# Side-chain edits to a minibinder against zinc finger MYND domain-containing protein 12-like

The site on zinc finger MYND domain-containing protein 12-like, from Neognathae, posed a problem of mixed chemistry. A binder had to cover a largely helical surface of glycine, aromatic and nonpolar residues while accommodating charged groups at both ends.

Target sequence: VYLASSTFGVKSIETSGGYFHMANIFLRQNKMDVANSLYAKVTGIWHASLLQALHAREQILKSRPETSPSTEDEEVGEDGLTDAQRAEAIQVLKAVLDVREQEPKQQPGETARVLHALAMLYYLLADLPKAEEMGRRAFDLVKQLPQQESLEAIGHLLMLINPEPSRTK

Starting binder, 83 residues: SKKEIKKLIKEKKKQFSAFLESYMENVDEKADKLDKLEKGGSGGDEEIEEIEEDLEDLFQIFEDENAKFEKFMKILIKLLKNQ

Computed backbone of the complex, before any changes:
């Protein structure tokens, strides 16, 4: 059952806009439970796609980082996303984050997922200061949750962003 | 051929994008109409409820089209891998 949801990858990106648009409509109608469910689906689609993009980029960098130009699909970068898709991801994920942070009833697990996705996105964009900020916020939230399965992935991302151990707590 | 499969994938994505554009326009039209009724204060509960049902119907249409698109794309991607 849940293995099927992990296949939301790049194919599901085309559908995220429809879910995001309808979530915004339900938010305007003050139907918060439905809107939040749809925002969670949007977050999940981008989170899965960005994980795949991160892994794809690492594979390319291991084999031929300097000599791996975009080839057959000029619109698609080293991470498998187009510039338009990356711009869309920024706009959508930041909007979802704003909604999550402004809600009176906080859902820190969902907020952490959005922050984790943003951290991956900013890392892929080489905006390391923003990637570190989002990743640390996601890490701190997940540390306080009963389900911490993403903590290792976020920690790994933070090490990719800043490999020097300057923070000891 | 691999080239023909890639062409079909691109064409299907274009068709789905066109559907999404039309879908979003229909949703926006319904949402704007609902906003006017609520701001007017004289809109009947029956008319508001009807529009809300229309929005839910449009969402179901989107989910049906999304399912068809993903199924078709899964088939094409599998064929592309077999080339």
């Amino acid at each position: 059952v849940y293995l099927a949801s992990s296949t939301f990858g790049v194919k599901s990106i085309e559908t995220s806009g429809g879910y995001f648009h309808m979530a915004n409509i339900f938010l305007r109608q003050n139907k918060m439970d439905v809107a939040n469910s749809l925002y969670a689906k949007v977050t999940g689609i981008w989170h899965a796609s960005l994980l795949q993009a991160l892994h794809a980029r690492e594979q390319i960098l291991k084999s031929r980082p300097e000599t791996s130009p975009s080839t057959e699909d000029e619109e698609v970068g080293e991470d498998g996303l187009t510039d338009a898709q990356r711009a869309e991801a920024i706009q959508v994920l930041k909007a979802v984050l704003d909604v999550r942070e402004q809600e009176p009833k906080q859902q820190p697990g969902e907020t952490a997922r959005v922050l984790h996705a943003l951290a991956m996105l900013y890392y892929l964009l080489a905006d390391l200061p923003k990637a570190e900020e989002m990743g640390r916020r996601a890490f701190d939230l997940v540390k306080q949750l009963p389900q911490q399965e993403s903590l290792e992935a976020i920690g790994h991302l933070l090490m990719l962003i800043n490999p020097e151990p300057s923070r000891t707590k | 051929s691999k080239k023909e499969i890639k062409k079909l994938i691109k064409e299907k994505k274009k068709q789905f994008s066109a559907f999404l554009e039309s879908y979003m326009e229909n949703v926006d039209e319904k949402a704007d109409k609902l906003d006017k009724l609520e701001k007017g204060g004289s809109g009947g509960d029956e008319e508001i409820e009807e529009i809300e049902e229309d929005l839910e119907d449009l969402f179901q249409i989107f989910e049906d089209e999304n399912a068809k698109f993903e199924k078709f794309m899964k088939i094409l991607i599998k064929l592309l891998k077999n080339q």

All structures and binding outcomes here were predicted by computer, and none was measured. At each step, a script edited the incumbent, the best binder so far, and the edit was carried forward only if the prediction improved.

Step 1. E70→R, in binder helix 2, decreased predicted affinity. The glutamate had formed a hydrogen bond with target loop residue S12. Repulsion between arginine and nearby target K11 was a possible cause, but the new complex was modelled too uncertainly to assign contacts. The starting design remained the incumbent.

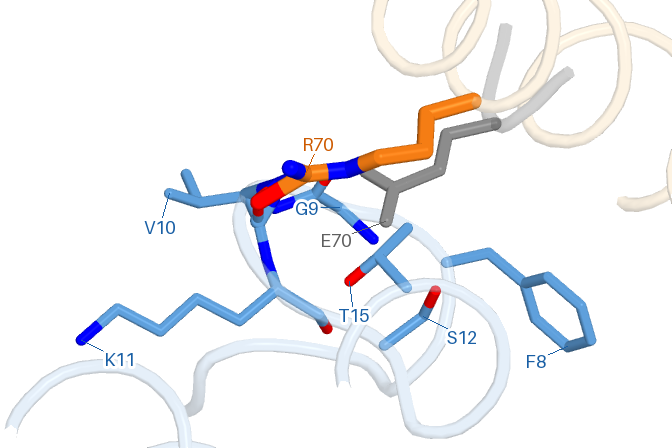
Binder edit E70→R, with the old side chain in gray, the new one in orange, and target residues including K11, S12 and T15 in blue. The close-ups each come from a single predicted structure, whose polar contacts are dashed; some don't hold up in repeat predictions, and the text doesn't count them.

Step 2. M24→K, in helix 1, made predicted binding much stronger and was carried forward. Methionine had rested against target G17 and H21, whereas lysine kept only the H21 contact. The contacts did not explain the gain, although a charged tip on a flexible chain may have suited this position better than a nonpolar one.

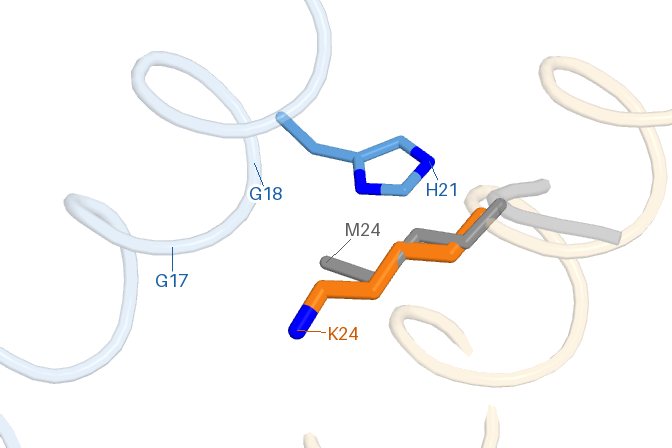
Binder edit M24→K beside target G17, G18 and H21.

Step 3. E52→Q, in helix 2, left predicted affinity about the same and was not kept. Removing the charge replaced a salt bridge to target K31 with a glancing contact to target Q29. The bridge apparently contributed little, as is common when water competes for both charges.

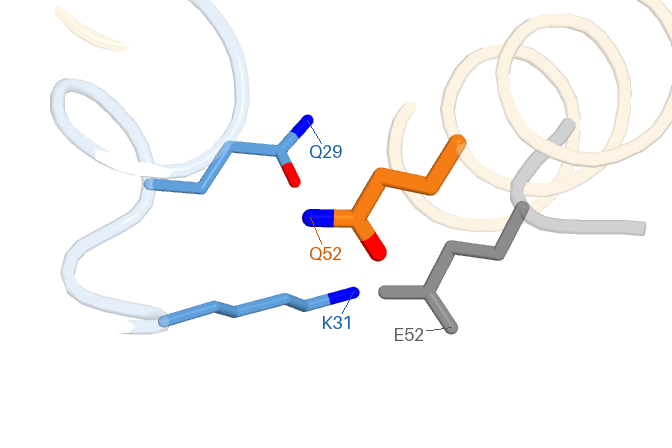
Binder edit E52→Q with target Q29 and K31.

Step 4. F69→M, in helix 2, caused a large decrease in predicted affinity and was discarded. The ring had lain against target E14 and T15, but methionine found no lasting partner. Binder K13, N66 and E70 lost their polar links to target E14, Y19 and S12, respectively, while binder S17 and L20 picked up contacts with E14. This rearrangement suggested that the rigid ring helped seat this end of the binder.

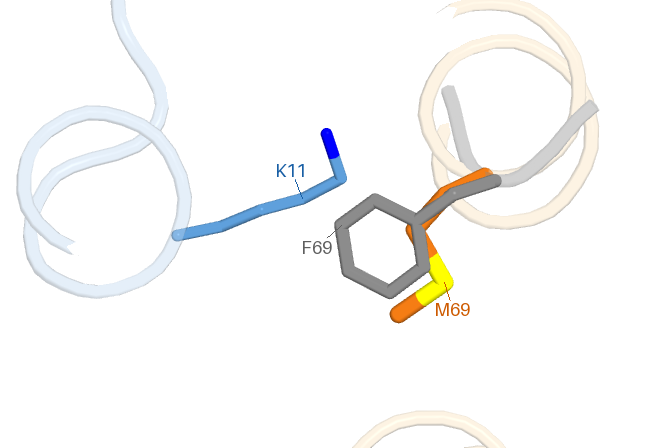
Binder edit F69→M near target K11, with the old binder laid onto the new pose.

Step 5. With D35→S, in helix 1, predicted binding was much weaker, and the incumbent stood. Aspartate had only grazed target R28, and serine made no persistent contact. Farther away, binder K13 and F69 lost contacts with target E14 and binder N66 lost its hydrogen bond to target Y19, although binder F62 gained packing against target T15. Lost attraction to R28 may have mattered, but so faint a contact did not readily explain the size of the effect.

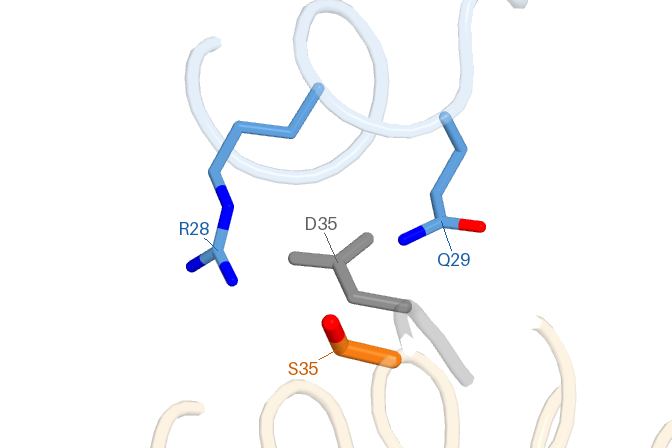
Binder edit D35→S beside target R28 and Q29.

Step 6. V27→S, in helix 1, increased predicted affinity and joined K24 in the incumbent. Valine had packed against target M22 and I25, whereas serine only brushed these and H21. Binder Y23 gained a hydrogen bond to the backbone of target G18, while binder E70 lost its bond to target S12. The smaller side chain may have let the helices settle together more comfortably.

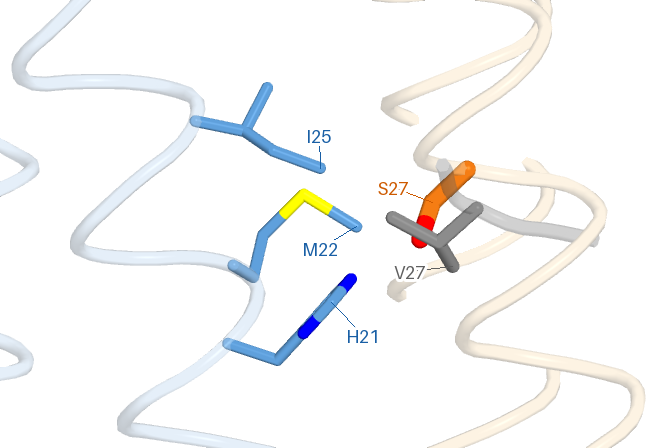
Binder edit V27→S facing target H21, M22 and I25.

Step 7. K13→R, in helix 1, made no appreciable difference to predicted binding, so lysine stayed. Its packing against target E14 gave way to light arginine contacts with target V10 and E14, and binder L20 gained contact with E14. Keeping a positive charge near that glutamate may have made the exchange neutral.

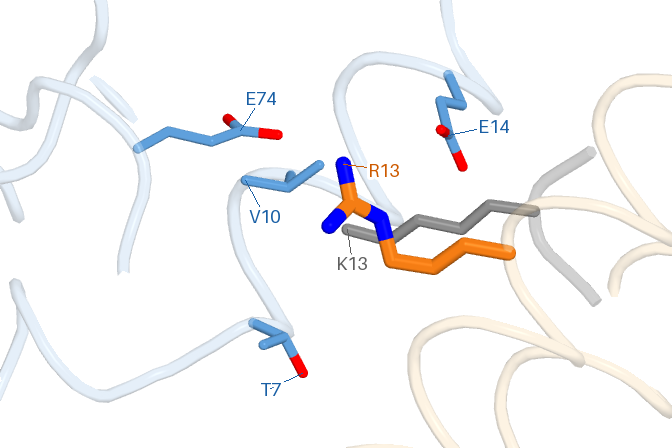
Binder edit K13→R with target T7, V10, E14 and E74.

Step 8. L55→P, in helix 2, sharply decreased predicted affinity and was rejected. Leucine had covered target M22 and I25, but proline met target F26 and Q29, and binder E56 and F59 also came against F26. Binder Y23 lost its contacts with target G18, and binder E52 its bridge to target K31. Proline cannot donate a backbone hydrogen bond, so it probably distorted the helix as well as removing leucine's nonpolar packing.

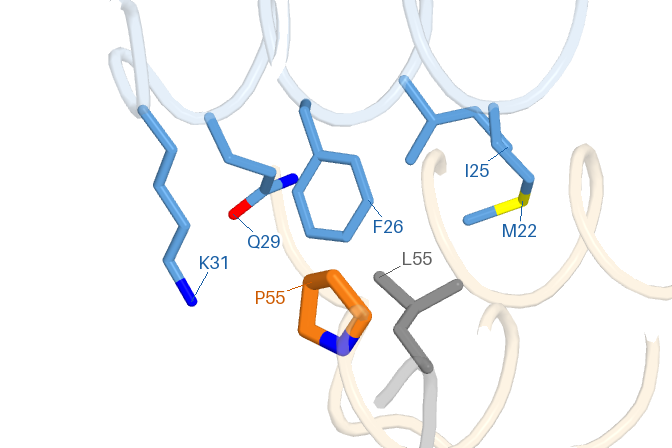
Binder edit L55→P among target M22, I25, F26, Q29 and K31.

Step 9. K24→H gave weaker predicted binding, and lysine was retained. Both residues lay against target H21 and made a backbone hydrogen bond with it, so the contacts did not distinguish them. Lysine's advantage over both methionine and the mostly neutral histidine was consistent with a preference for positive charge.

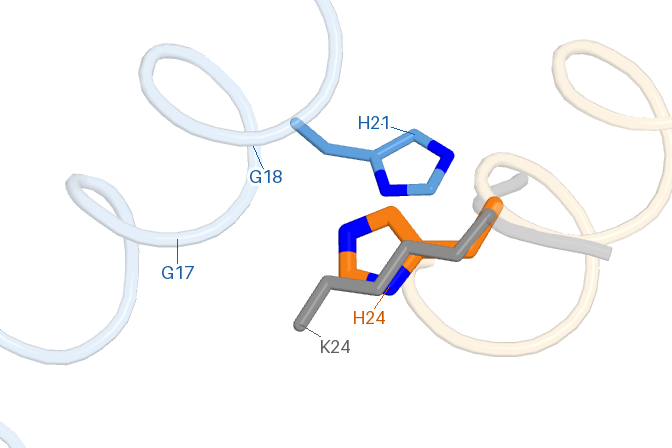
Binder edit K24→H beside target G17, G18 and H21.

Step 10. After Y23→F, in helix 1, predicted affinity was essentially unchanged, and the edit was dropped. Without its hydroxyl, the ring still met target M22 but lost both its hydrogen bond and its packing at target G18. Contacts from binder L55 to target M22 and binder K74 to target F8 also disappeared. The hydrogen bond therefore seemed dispensable, and an unlikely explanation for the gain in step 6.

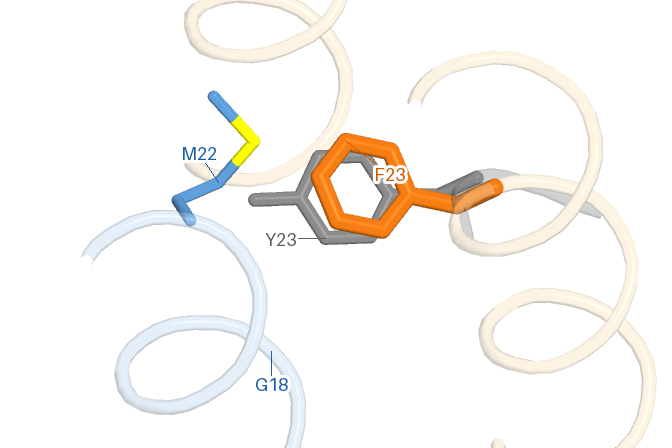
Binder edit Y23→F with target G18 and M22.

Step 11. F16→L, in helix 1, held predicted binding about level and was not adopted. Phenylalanine had contacted target T15, and leucine reached both E14 and T15, while binder K74 lost contact with target F8. Nonpolar bulk appeared sufficient here without an aromatic ring.

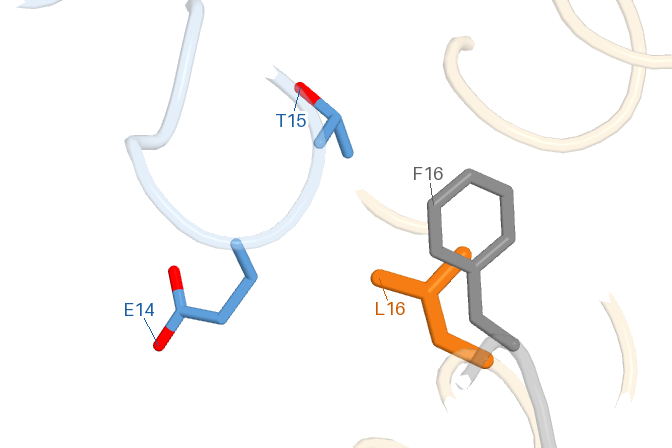
Binder edit F16→L next to target E14 and T15.

Step 12. N66→A, in helix 2, produced stronger predicted binding and entered the incumbent alongside K24 and S27. Alanine kept the packing against target T15 but gave up asparagine's hydrogen bond to target Y19. Binder E63 now lay against Y19, while binder K13 and K74 lost packing with target E14 and F8, respectively. A small nonpolar group may have suited the threonine better than an amide, which is costly to strip of water.

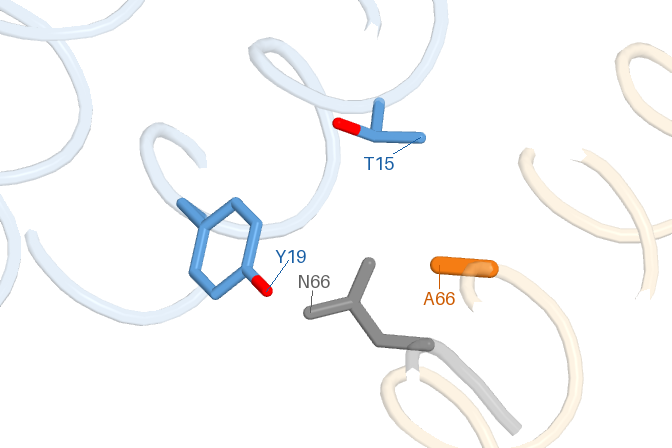
Binder edit N66→A with target T15 and Y19.

Step 13. A66→V left predicted affinity much as it was, so alanine stayed. Both touched target T15. Binder K13, K24 and S27 gained contacts with target E14, G17 and H21, respectively, while binder E63 lost its packing with target Y19 and binder E70 its bond to the target S12 backbone. The position appeared to accept either small nonpolar residue.

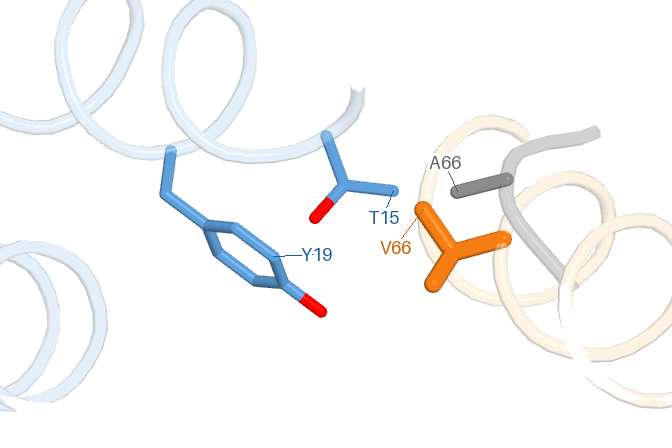
Binder edit A66→V with target T15 and Y19.

Step 14. F59→Y, in helix 2, had little effect on predicted binding and was set aside. Either ring sat against target Y19, M22 and L38. The shared aromatic surface presumably did the work on this hydrophobic patch, since the hydroxyl added no contact.

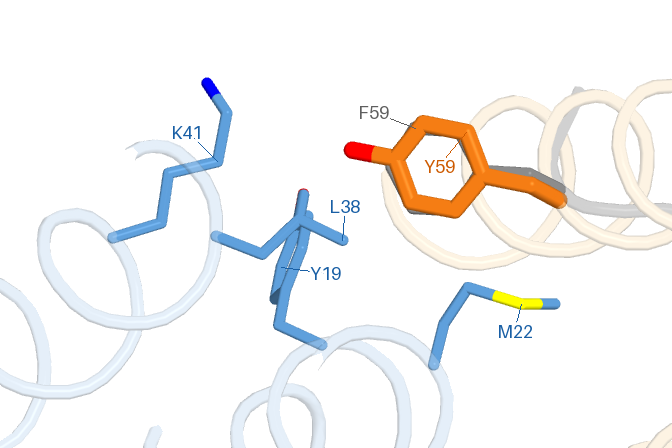
Binder edit F59→Y among target Y19, M22, L38 and K41.

Step 15. With E70→H, predicted affinity held steady, and glutamate was kept. In the incumbent, it lay against target K11, S12 and T15, forming hydrogen bonds to T15 and the S12 backbone. Histidine touched K11 and bonded to S12, which also gained a contact from binder F69. Together with step 1, this suggested that the loop accepted an acidic or neutral hydrogen-bonding partner more readily than a long cation.

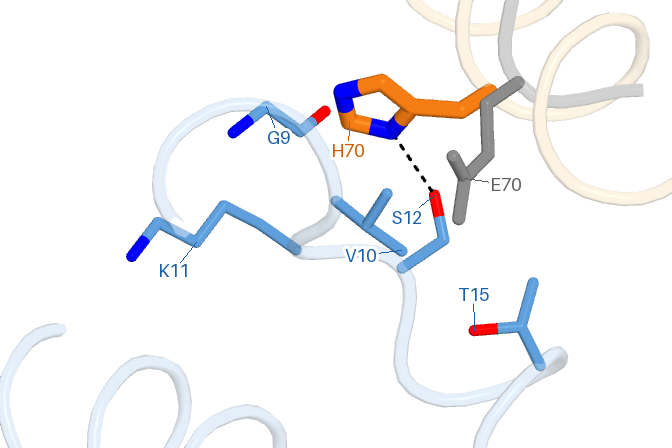
Binder edit E70→H near target K11, S12 and T15.

Step 16. Y23→W gave comparable predicted binding, and tyrosine was retained. The larger ring covered target G18, H21 and M22 but made no hydrogen bond to G18. Binder K13, L20 and S27 gained contacts, while binder L55 and E63 lost theirs with target M22 and Y19, respectively. These shifts may have offset each other, with any of the aromatic rings able to cover M22.

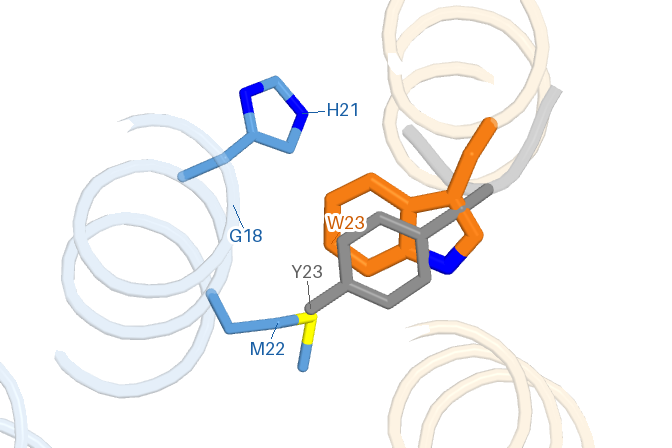
Binder edit Y23→W facing target G18, H21 and M22.

The best design overall came from step 12 and carried M24→K/V27→S/N66→A. Its predicted binding was much stronger than that of the starting design, and its interface was modelled with confidence.

Final binder: SKKEIKKLIKEKKKQFSAFLESYKENSDEKADKLDKLEKGGSGGDEEIEEIEEDLEDLFQIFEDEAAKFEKFMKILIKLLKNQ

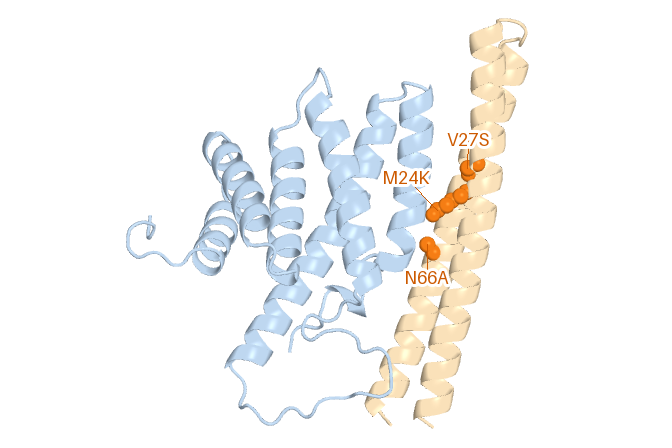
The whole final complex, with the target in pale blue, the binder in pale orange and the side chains of M24→K/V27→S/N66→A as orange spheres.

For this target, the predictions favored two intact binder helices presenting a largely nonpolar face. Binder L55 covered target M22 and I25, and aromatic rings at binder positions 23 and 59 flanked M22, with or without a hydroxyl. Beside target E14 and T15, binder position 69 favored phenylalanine over methionine, whereas position 16 accepted leucine. Binder D28, A31, D32, L34, F62 and E63 also lined the interface, but their preferences went untested.

The predicted gains came from lysine at binder position 24 beside target H21, a small serine at 27, and alanine at 66, where valine served about as well. At the edges, the predictions favored keeping binder D35 near target R28 and glutamate or histidine at binder position 70, while tolerating arginine at 13 and glutamine at 52. They argued against arginine at 70 and histidine at 24, and most strongly against serine at 35, methionine at 69 and proline within the helix at 55.